# Changing a minibinder against a DUF4145 domain-containing protein from Bacillales

Target sequence: MSYYYSGDINLWTYSRSEPQKLILPKFSDEINELSPLFKEIYGQAYTADNSGLNHVAGMGYRKALEFLIKDYLINFLEKEREVIEKKLLGKCIKDDVDNSNIKLVAERAVWIGNDETHYVRKWETKDISDLKKLIDVTVHWISSEIITKRVIEEMQ

Starting binder sequence: HLDLYYKLYPSFVEKGGKLDEKGVDELIEEFKREAKRYEKYGVSKKNIEEVADIARKDAKELVREARKKGKEVVINEDAFKGAIIFFAIV

Predicted structure:
Amino acid sequence: MSYYYSGDINLWTYSRSEPQKLILPKFSDEINELSPLFKEIYGQAYTADNSGLNHVAGMGYRKALEFLIKDYLINFLEKEREVIEKKLLGKCIKDDVDNSNIKLVAERAVWIGNDETHYVRKWETKDISDLKKLIDVTVHWISSEIITKRVIEEMQ
Amino acid sequence: HLDLYYKLYPSFVEKGGKLDEKGVDELIEEFKREAKRYEKYGVSKKNIEEVADIARKDAKELVREARKKGKEVVINEDAFKGAIIFFAIV
């Protein structure tokens, strides 16, 4: 097993020095093709999450969402890579995401864990759970849009 | 970018040790000193330090919670450092 490439980084629980193997979440073929790094980053965040590293997990899930949205804009909507890669994620969602379902859930996901105050926001279990749900819904809508386009094009 | 991660990560795969809050600070500061070699490969020092500080906060919270429960924290240092590098690259 390639330790450094898989999502199998074994982070220990604090009660015992015993590694736990995780079954990483899987995504559909169209998502994996759209955004291969989303799967990798999400897997690393999921590992941190299950190791009790809440702030690392929160950061990681947000990075995963960023790659998903930007790859959707670049690879599916064919927006200019150099422009999109340099933009803040929140601005990409506001300006460049036209699908209202994707925009709605992605805007909410970016808001969770936003550290706009003079103190670092603590990632709580509910914040992580809510962020994961919003990412799951975002994945759902992106996948649906890709499949719909594919079906319509194949009928031509 | 990920190619650099794979080249660097295997060198950190080793064993963990007992950890308290002082040990967390020492581990993070040691890692930050080692991070200088990653700059030669184009990895942002700022990103490494930012992710390391996030990881420091999490590790200290784990240590504090374990102390409340009369338990010890043992962490795989190489896996911990590898996670920091991974998120600093992406």

All structures and outcomes described here are computed predictions, not laboratory measurements.

## Design 1: Val13Trp

What happens when Val13, in the binder's second helix, becomes tryptophan?

Result: Predicted binding is weaker, so the starting sequence remains the working design. Neither side chain keeps a contact with the target, yet the binder shifts position. The bulky ring may act indirectly, by disturbing the binder's own packing.

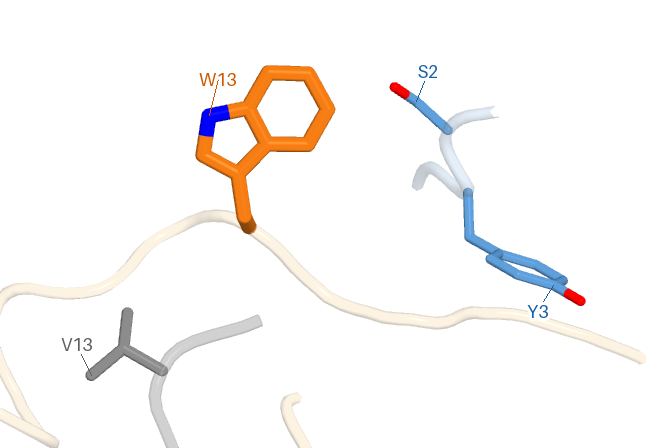
Val13Trp near target Ser2 and Tyr3, with the old binder laid onto the new pose, the old side chain gray, the new one orange and target residues blue. Only one of the repeated predictions is pictured each time, with dashes for its possible hydrogen bonds; the discussion ignores those that don't recur across predictions.

## Design 2: Tyr9Glu/Asp78Glu

How does the binder fare with glutamate at loop position 9 and at position 78 in helix 5?

Result: The predicted effect is negative, and the pair is dropped. Binder Tyr9 rests against target Tyr4 and Ile9, whereas Glu9 loses that packing, and the pose moves. Position 78 has no lasting target contact either way. Replacing a ring with a charge beside nonpolar groups is a plausible cost, though the changes are not separated.

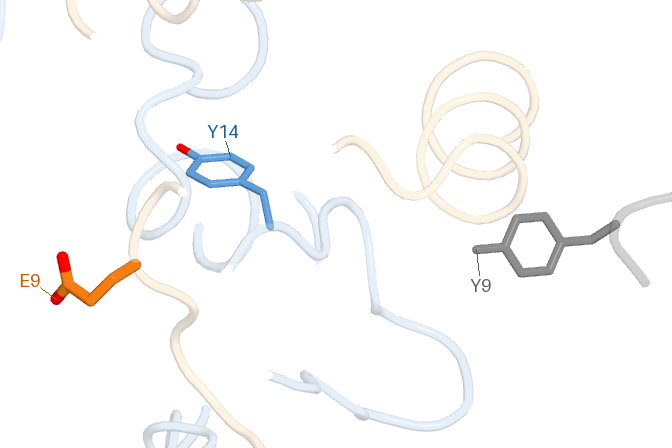
Tyr9Glu with target Tyr14, the old binder overlaid on the new pose.

## Design 3: Ile54Ala

What does trimming Ile54 in binder helix 4 to alanine do?

Result: Predicted binding is about the same, and Ile54 stays. Alanine still meets target His55 and Val56. As the pose adjusts, binder Ile84 reaches target Val56, while binder Leu62 and Phe87 lose target Gly52 and Met59, respectively. These differences may roughly cancel.

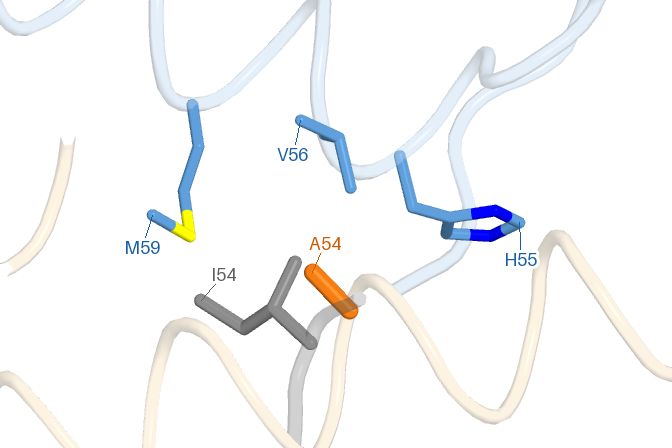
Ile54Ala beside target His55, Val56 and Met59.

## Design 4: Ala66Val/Phe87Tyr

What follows from enlarging Ala66 in binder helix 4 and adding a hydroxyl to Phe87 in helix 5?

Result: This is a large predicted loss, and neither change is kept. The binder can no longer be placed reliably. In the working design, Phe87 lies against target Gln44, Val56, Met59 and Gly60, while Ala66 has no regular target partner. Burying a hydroxyl in that largely nonpolar site could be costly, but valine might also strain the helix.

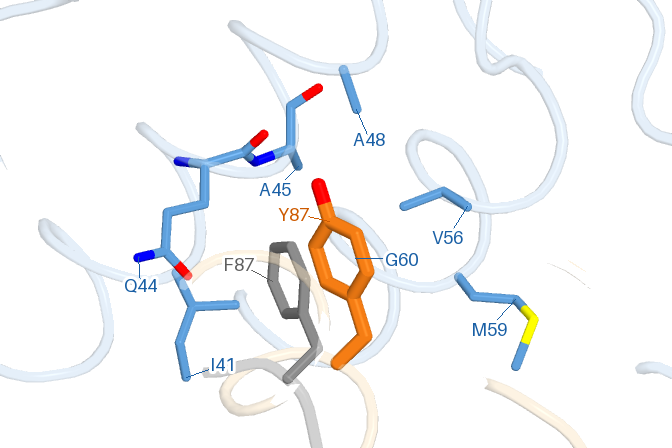
Phe87Tyr among target residues including Gln44, Val56, Met59 and Gly60.

## Design 5: Val13Phe/Asp58Gln

How do phenylalanine at binder position 13 and glutamine at position 58, in helix 4, affect the complex?

Result: They are predicted to destabilize it greatly and are discarded. No dependable pose emerges. Binder Asp58 normally sits against target Leu53, Asn54 and His55, hydrogen bonding to the backbone of Asn54, His55 and Val56 and to the His55 side chain. Longer, neutral glutamine probably cannot reproduce this network, although added bulk at position 13, which originally lacks a stable target contact, may contribute.

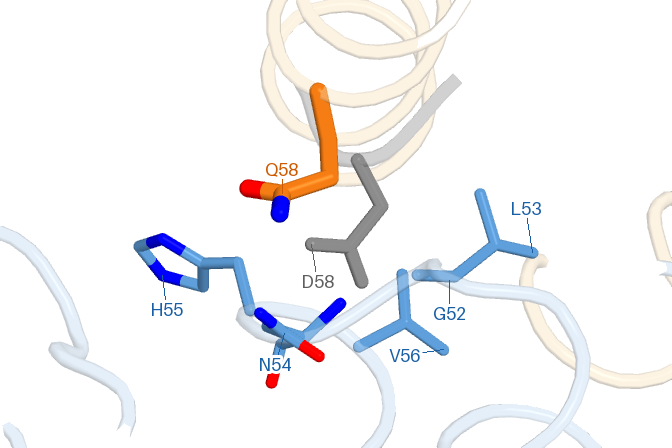
Asp58Gln beside the target stretch from Gly52 to Val56.

## Design 6: Tyr9His/Glu61Leu

What if binder Tyr9 becomes histidine and Glu61, in helix 4, becomes leucine?

Result: The design is predicted to bind worse and is set aside. His9 loses the tyrosine's contacts with target Tyr4 and Ile9, while position 61 only grazes target His55 and Lys122 before and after. In the altered pose, binder Leu62 trades target Gly52 for Thr13. The lost tyrosine packing is a possible cause.

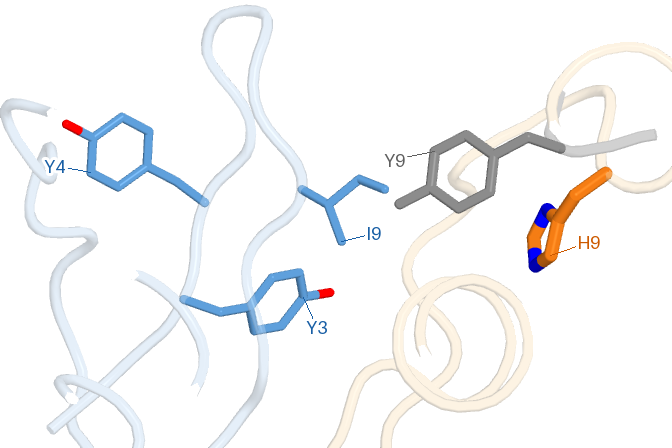
Tyr9His with target Tyr3, Tyr4 and Ile9.

## Design 7: Lys71Asn/Val90Thr

What is the effect of asparagine at loop position 71 and threonine at the binder's C-terminus?

Result: Predicted binding is much weaker, so the working design stands. The binder moves, and Asn71 lacks the contact Lys71 makes with target Tyr14. Position 90 gives up packing against target Ile41 and forms a backbone hydrogen bond to target Lys63. That bond apparently fails to offset the packing lost at both sites.

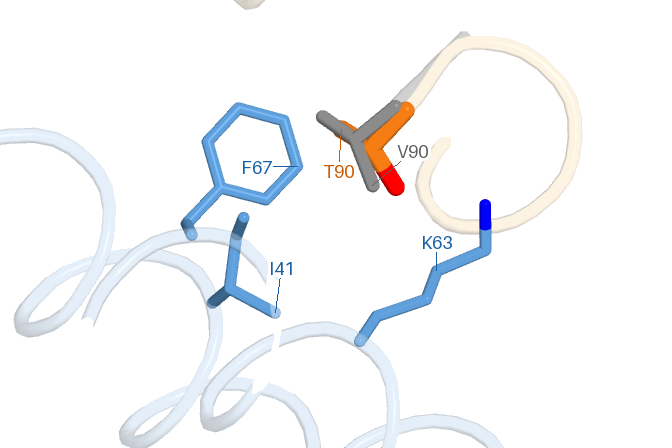
Val90Thr with target Ile41, Lys63 and Phe67.

## Design 8: Gly16Pro

Does swapping flexible Gly16 for rigid proline in binder helix 2 matter?

Result: The predicted effect is roughly neutral, and glycine is retained. Neither residue engages the target consistently. Proline often disrupts helices, and the contacts do not explain why it is tolerated here.

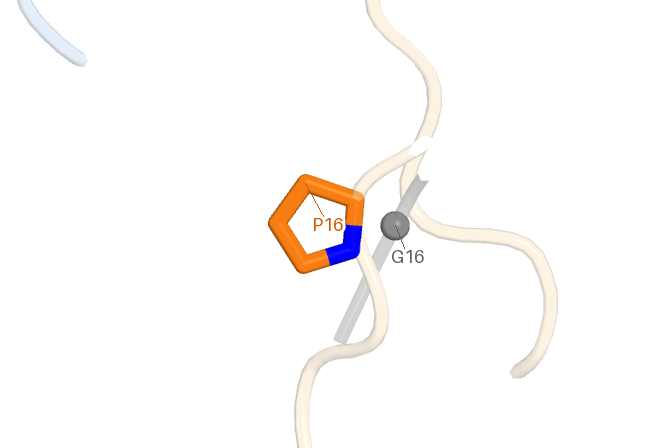
Gly16Pro, with no target residue near enough to show.

## Design 9: Glu61Pro

What does proline do in place of Glu61 in binder helix 4?

Result: It is predicted to destabilize the complex severely and is not kept. Glu61 only brushes target His55 and Lys122, yet the proline variant has no convincing placement. Proline lacks the backbone amide hydrogen a helix uses, so it may distort the segment carrying binder Asp58 and Leu62.

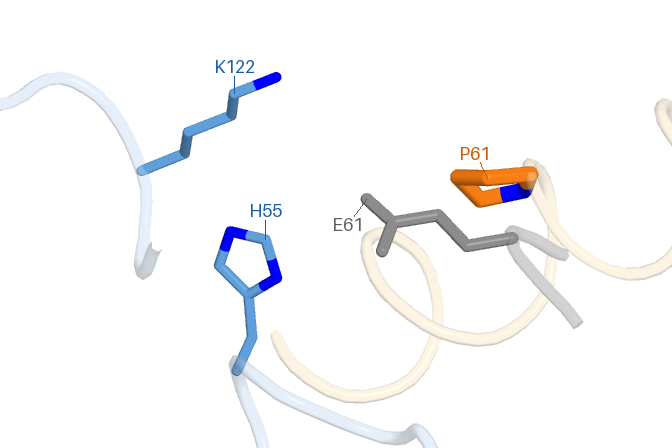
Glu61Pro near target His55 and Lys122.

## Design 10: Tyr9Leu/Ala66Met

How does the binder respond to leucine at position 9 and methionine at position 66?

Result: A large predicted loss rules the pair out. Leu9 does not preserve the packing with target Tyr4 and Ile9, and Met66, like alanine, finds no steady target partner. The pose changes, bringing binder Ile75 and Phe80 onto target Trp12 and taking binder Leu62 off target Gly52. Lost ring contacts, crowding within the binder, or both could be responsible.

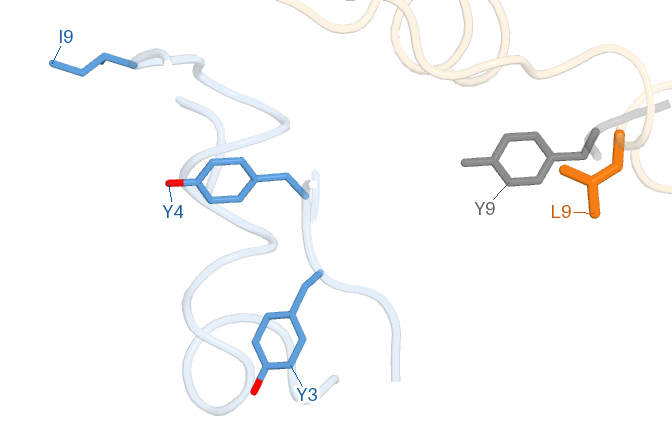
Tyr9Leu with target Tyr3, Tyr4 and Ile9.

## Design 11: Leu62Ala/Glu72Leu

What comes of shortening Leu62 in binder helix 4 while putting leucine at loop position 72?

Result: The design is predicted to bind far worse and is dropped. Leu62 covers target Tyr14, Gly52 and Leu53, and alanine holds none of them. Binder Glu72 skims target Tyr14 and Ser15, whereas Leu72 meets target Tyr4 in a shifted pose. This new contact seems a poor substitute for the nonpolar packing at position 62.

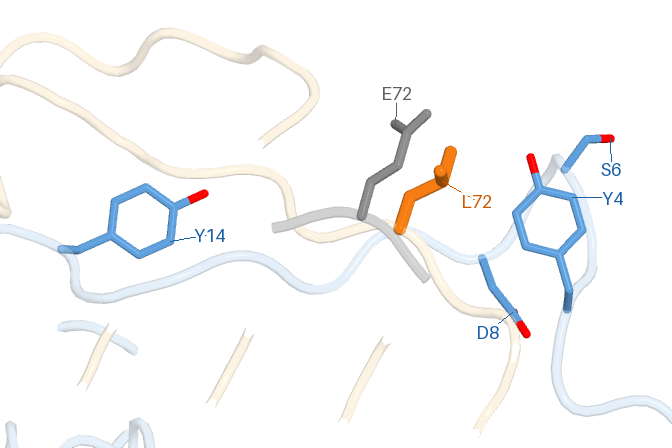
Glu72Leu with target Tyr4, Ser6, Asp8 and Tyr14.

## Design 12: Val74Ile/Asn76Gly

What happens with isoleucine at 74 and glycine at 76, in the loop before binder helix 5?

Result: The predicted effect is strongly negative, and both original residues stay. Binder Val74 lightly touches target Trp12 and Thr13, as Asn76 does target Asn10. The binder repositions, and neither replacement holds a contact. Such faint contacts hardly explain so large a loss, but an altered loop shape might.

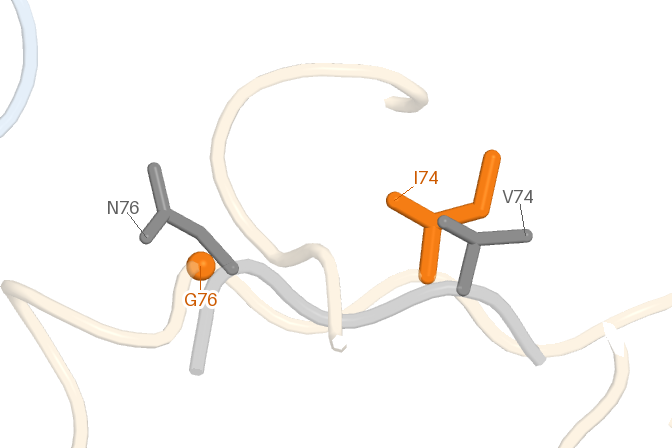
Val74Ile/Asn76Gly, with the old binder overlaid on the new pose and no target residue close enough to draw.

## Design 13: Asp58Glu

What if binder Asp58 keeps its charge but grows by one methylene group?

Result: Predicted binding is far weaker, so aspartate remains. The glutamate variant has no trustworthy pose. This lone change shows that negative charge is not sufficient here. The hydrogen bonds to target Asn54, His55 and Val56 probably depend on aspartate's shorter reach.

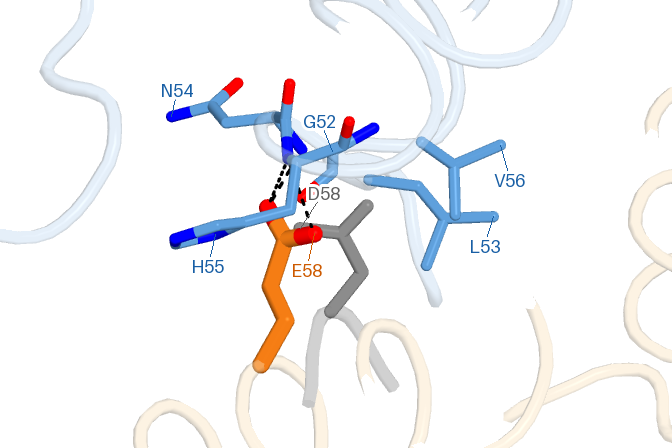
Asp58Glu with target Gly52, Leu53, Asn54, His55 and Val56.

## Design 14: Ala66Asp/Ile75Ala

How do a charge at binder position 66 and a smaller side chain at loop position 75 play out?

Result: They bring a large predicted loss and are not carried forward. Neither original residue contacts the target steadily, yet the binder's placement becomes uncertain. Damage to its own fold is one possibility. Valine, methionine and aspartate at position 66 all accompany large losses, but always alongside another change.

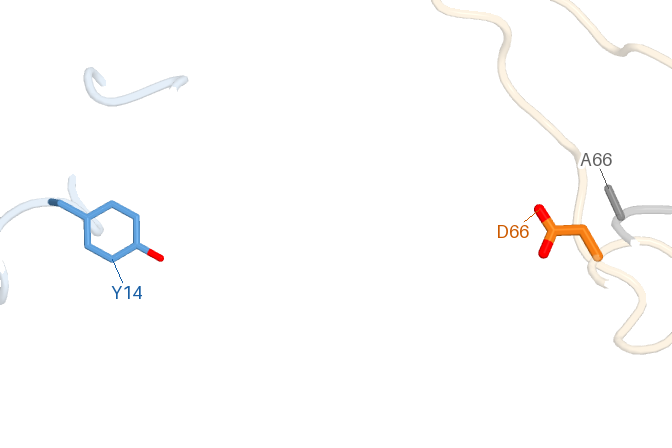
Ala66Asp near target Tyr14.

## Design 15: Tyr9Phe/Asp58Leu

What results from removing the hydroxyl of binder Tyr9 and making Asp58 a leucine?

Result: The pair is predicted to destabilize the complex greatly, leaving the working design unchanged. No reliable arrangement is found. Leucine's side chain cannot hydrogen bond to target Asn54, His55 or Val56, a likely explanation given the other losses at binder position 58. The effect of Phe9 alone remains unknown.

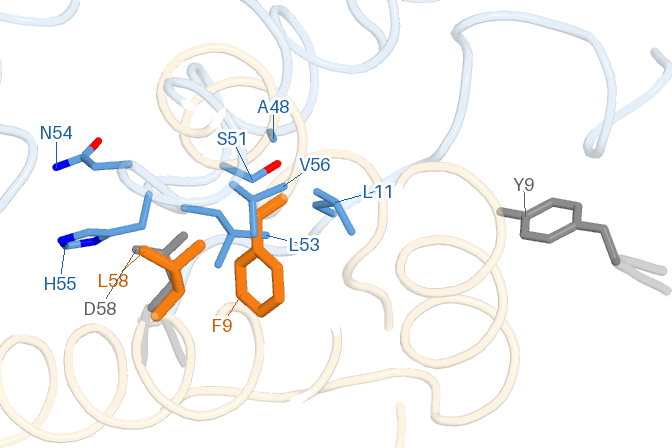
Tyr9Phe/Asp58Leu laid onto the earlier design's pose, with target residues including Leu11, Leu53, Asn54, His55 and Val56.

## Design 16: Asn76Asp

What does turning the amide of binder loop residue Asn76 into a carboxylate do?

Result: It gives a predicted gain, and this becomes the working design. Asn76 grazes target Asn10, while Asp76 grazes target Tyr3. The pose shifts, and binder Lys57 gains a hydrogen bond to the backbone of target Arg121. With so little direct contact, the benefit may come from how the loop seats the binder.

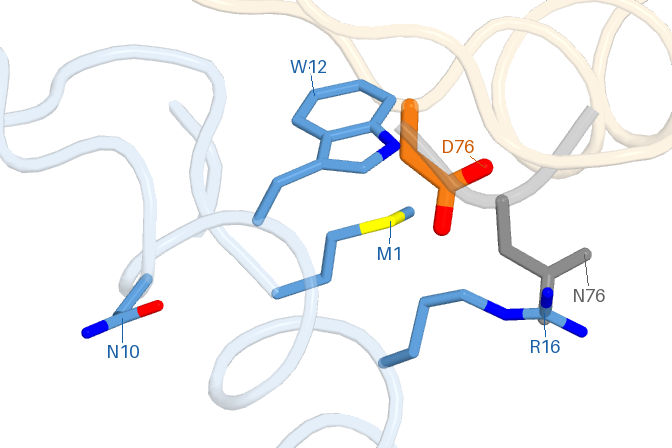
Asn76Asp with target Met1, Asn10, Trp12 and Arg16.

## Design 17: Ala83Arg/Ile84Leu

With Asp76 in place, how do arginine at 83 and leucine at 84, in binder helix 5, affect the complex?

Result: Predicted binding is stronger, and both changes are kept. Neither original residue has a persistent target contact. Arg83 now hydrogen bonds to target Gln44 and lies along Gln44, Thr47 and Ala48, while Leu84 rests on target Val56. As the pose moves, binder Val74 gains packing with target Tyr3, and binder Lys57 loses its bond to target Arg121. Arginine's long stem and polar tip seem suited to this mixed surface, and leucine to the nonpolar valine, but neither can be credited alone.

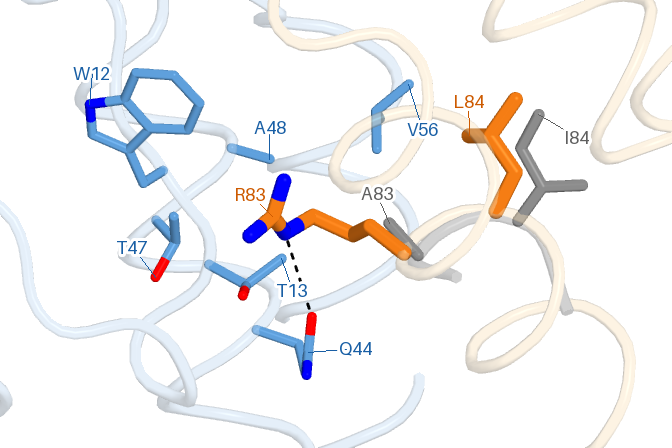
Ala83Arg/Ile84Leu with target Trp12, Thr13, Gln44, Thr47, Ala48 and Val56.

## The final design: Asn76Asp/Ala83Arg/Ile84Leu

Design 17 is the best overall and is predicted to bind far better than the start, with a confidently modelled interface.

Final binder sequence: HLDLYYKLYPSFVEKGGKLDEKGVDELIEEFKREAKRYEKYGVSKKNIEEVADIARKDAKELVREARKKGKEVVIDEDAFKGRLIFFAIV

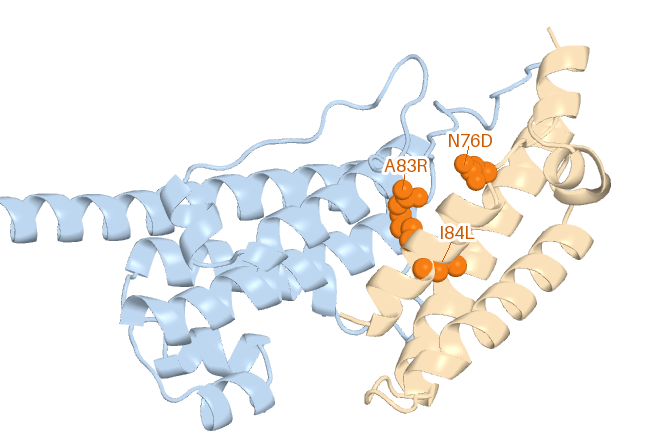
The whole final complex, with the target pale blue, the binder pale orange and the Asn76Asp/Ala83Arg/Ile84Leu side chains as orange spheres.

## What this target wants from a binder

The predictions favor an interface carried by binder helices 4 and 5. In helix 4, the clearest preference is aspartate at 58, hydrogen bonding to the target backbone from Asn54 to Val56. Around it, binder Leu62 covers target Gly52 and Leu53, binder Val51 meets target Met59, and binder Lys57 lies against target His55. Position 54 accepts either isoleucine or alanine.

Helix 5 and the tail supply mostly nonpolar packing: binder Phe87 against target Val56, Met59 and Gly60, and binder Phe86 and Val90 against target Ile41. The predictions favor extending this surface with Arg83 and Leu84 together. They also favor aspartate at loop position 76, which rests on target Trp12 in the final complex.

Single changes argue against lengthening binder Asp58, placing proline at 61 or putting tryptophan at 13. Paired changes suggest, less firmly, avoiding added polarity at 87 and 90, a small residue at 62, glycine at 76, and replacements for Ala66 or Tyr9. A new contact alone is no guarantee, since several designs gain one and are still predicted to bind worse.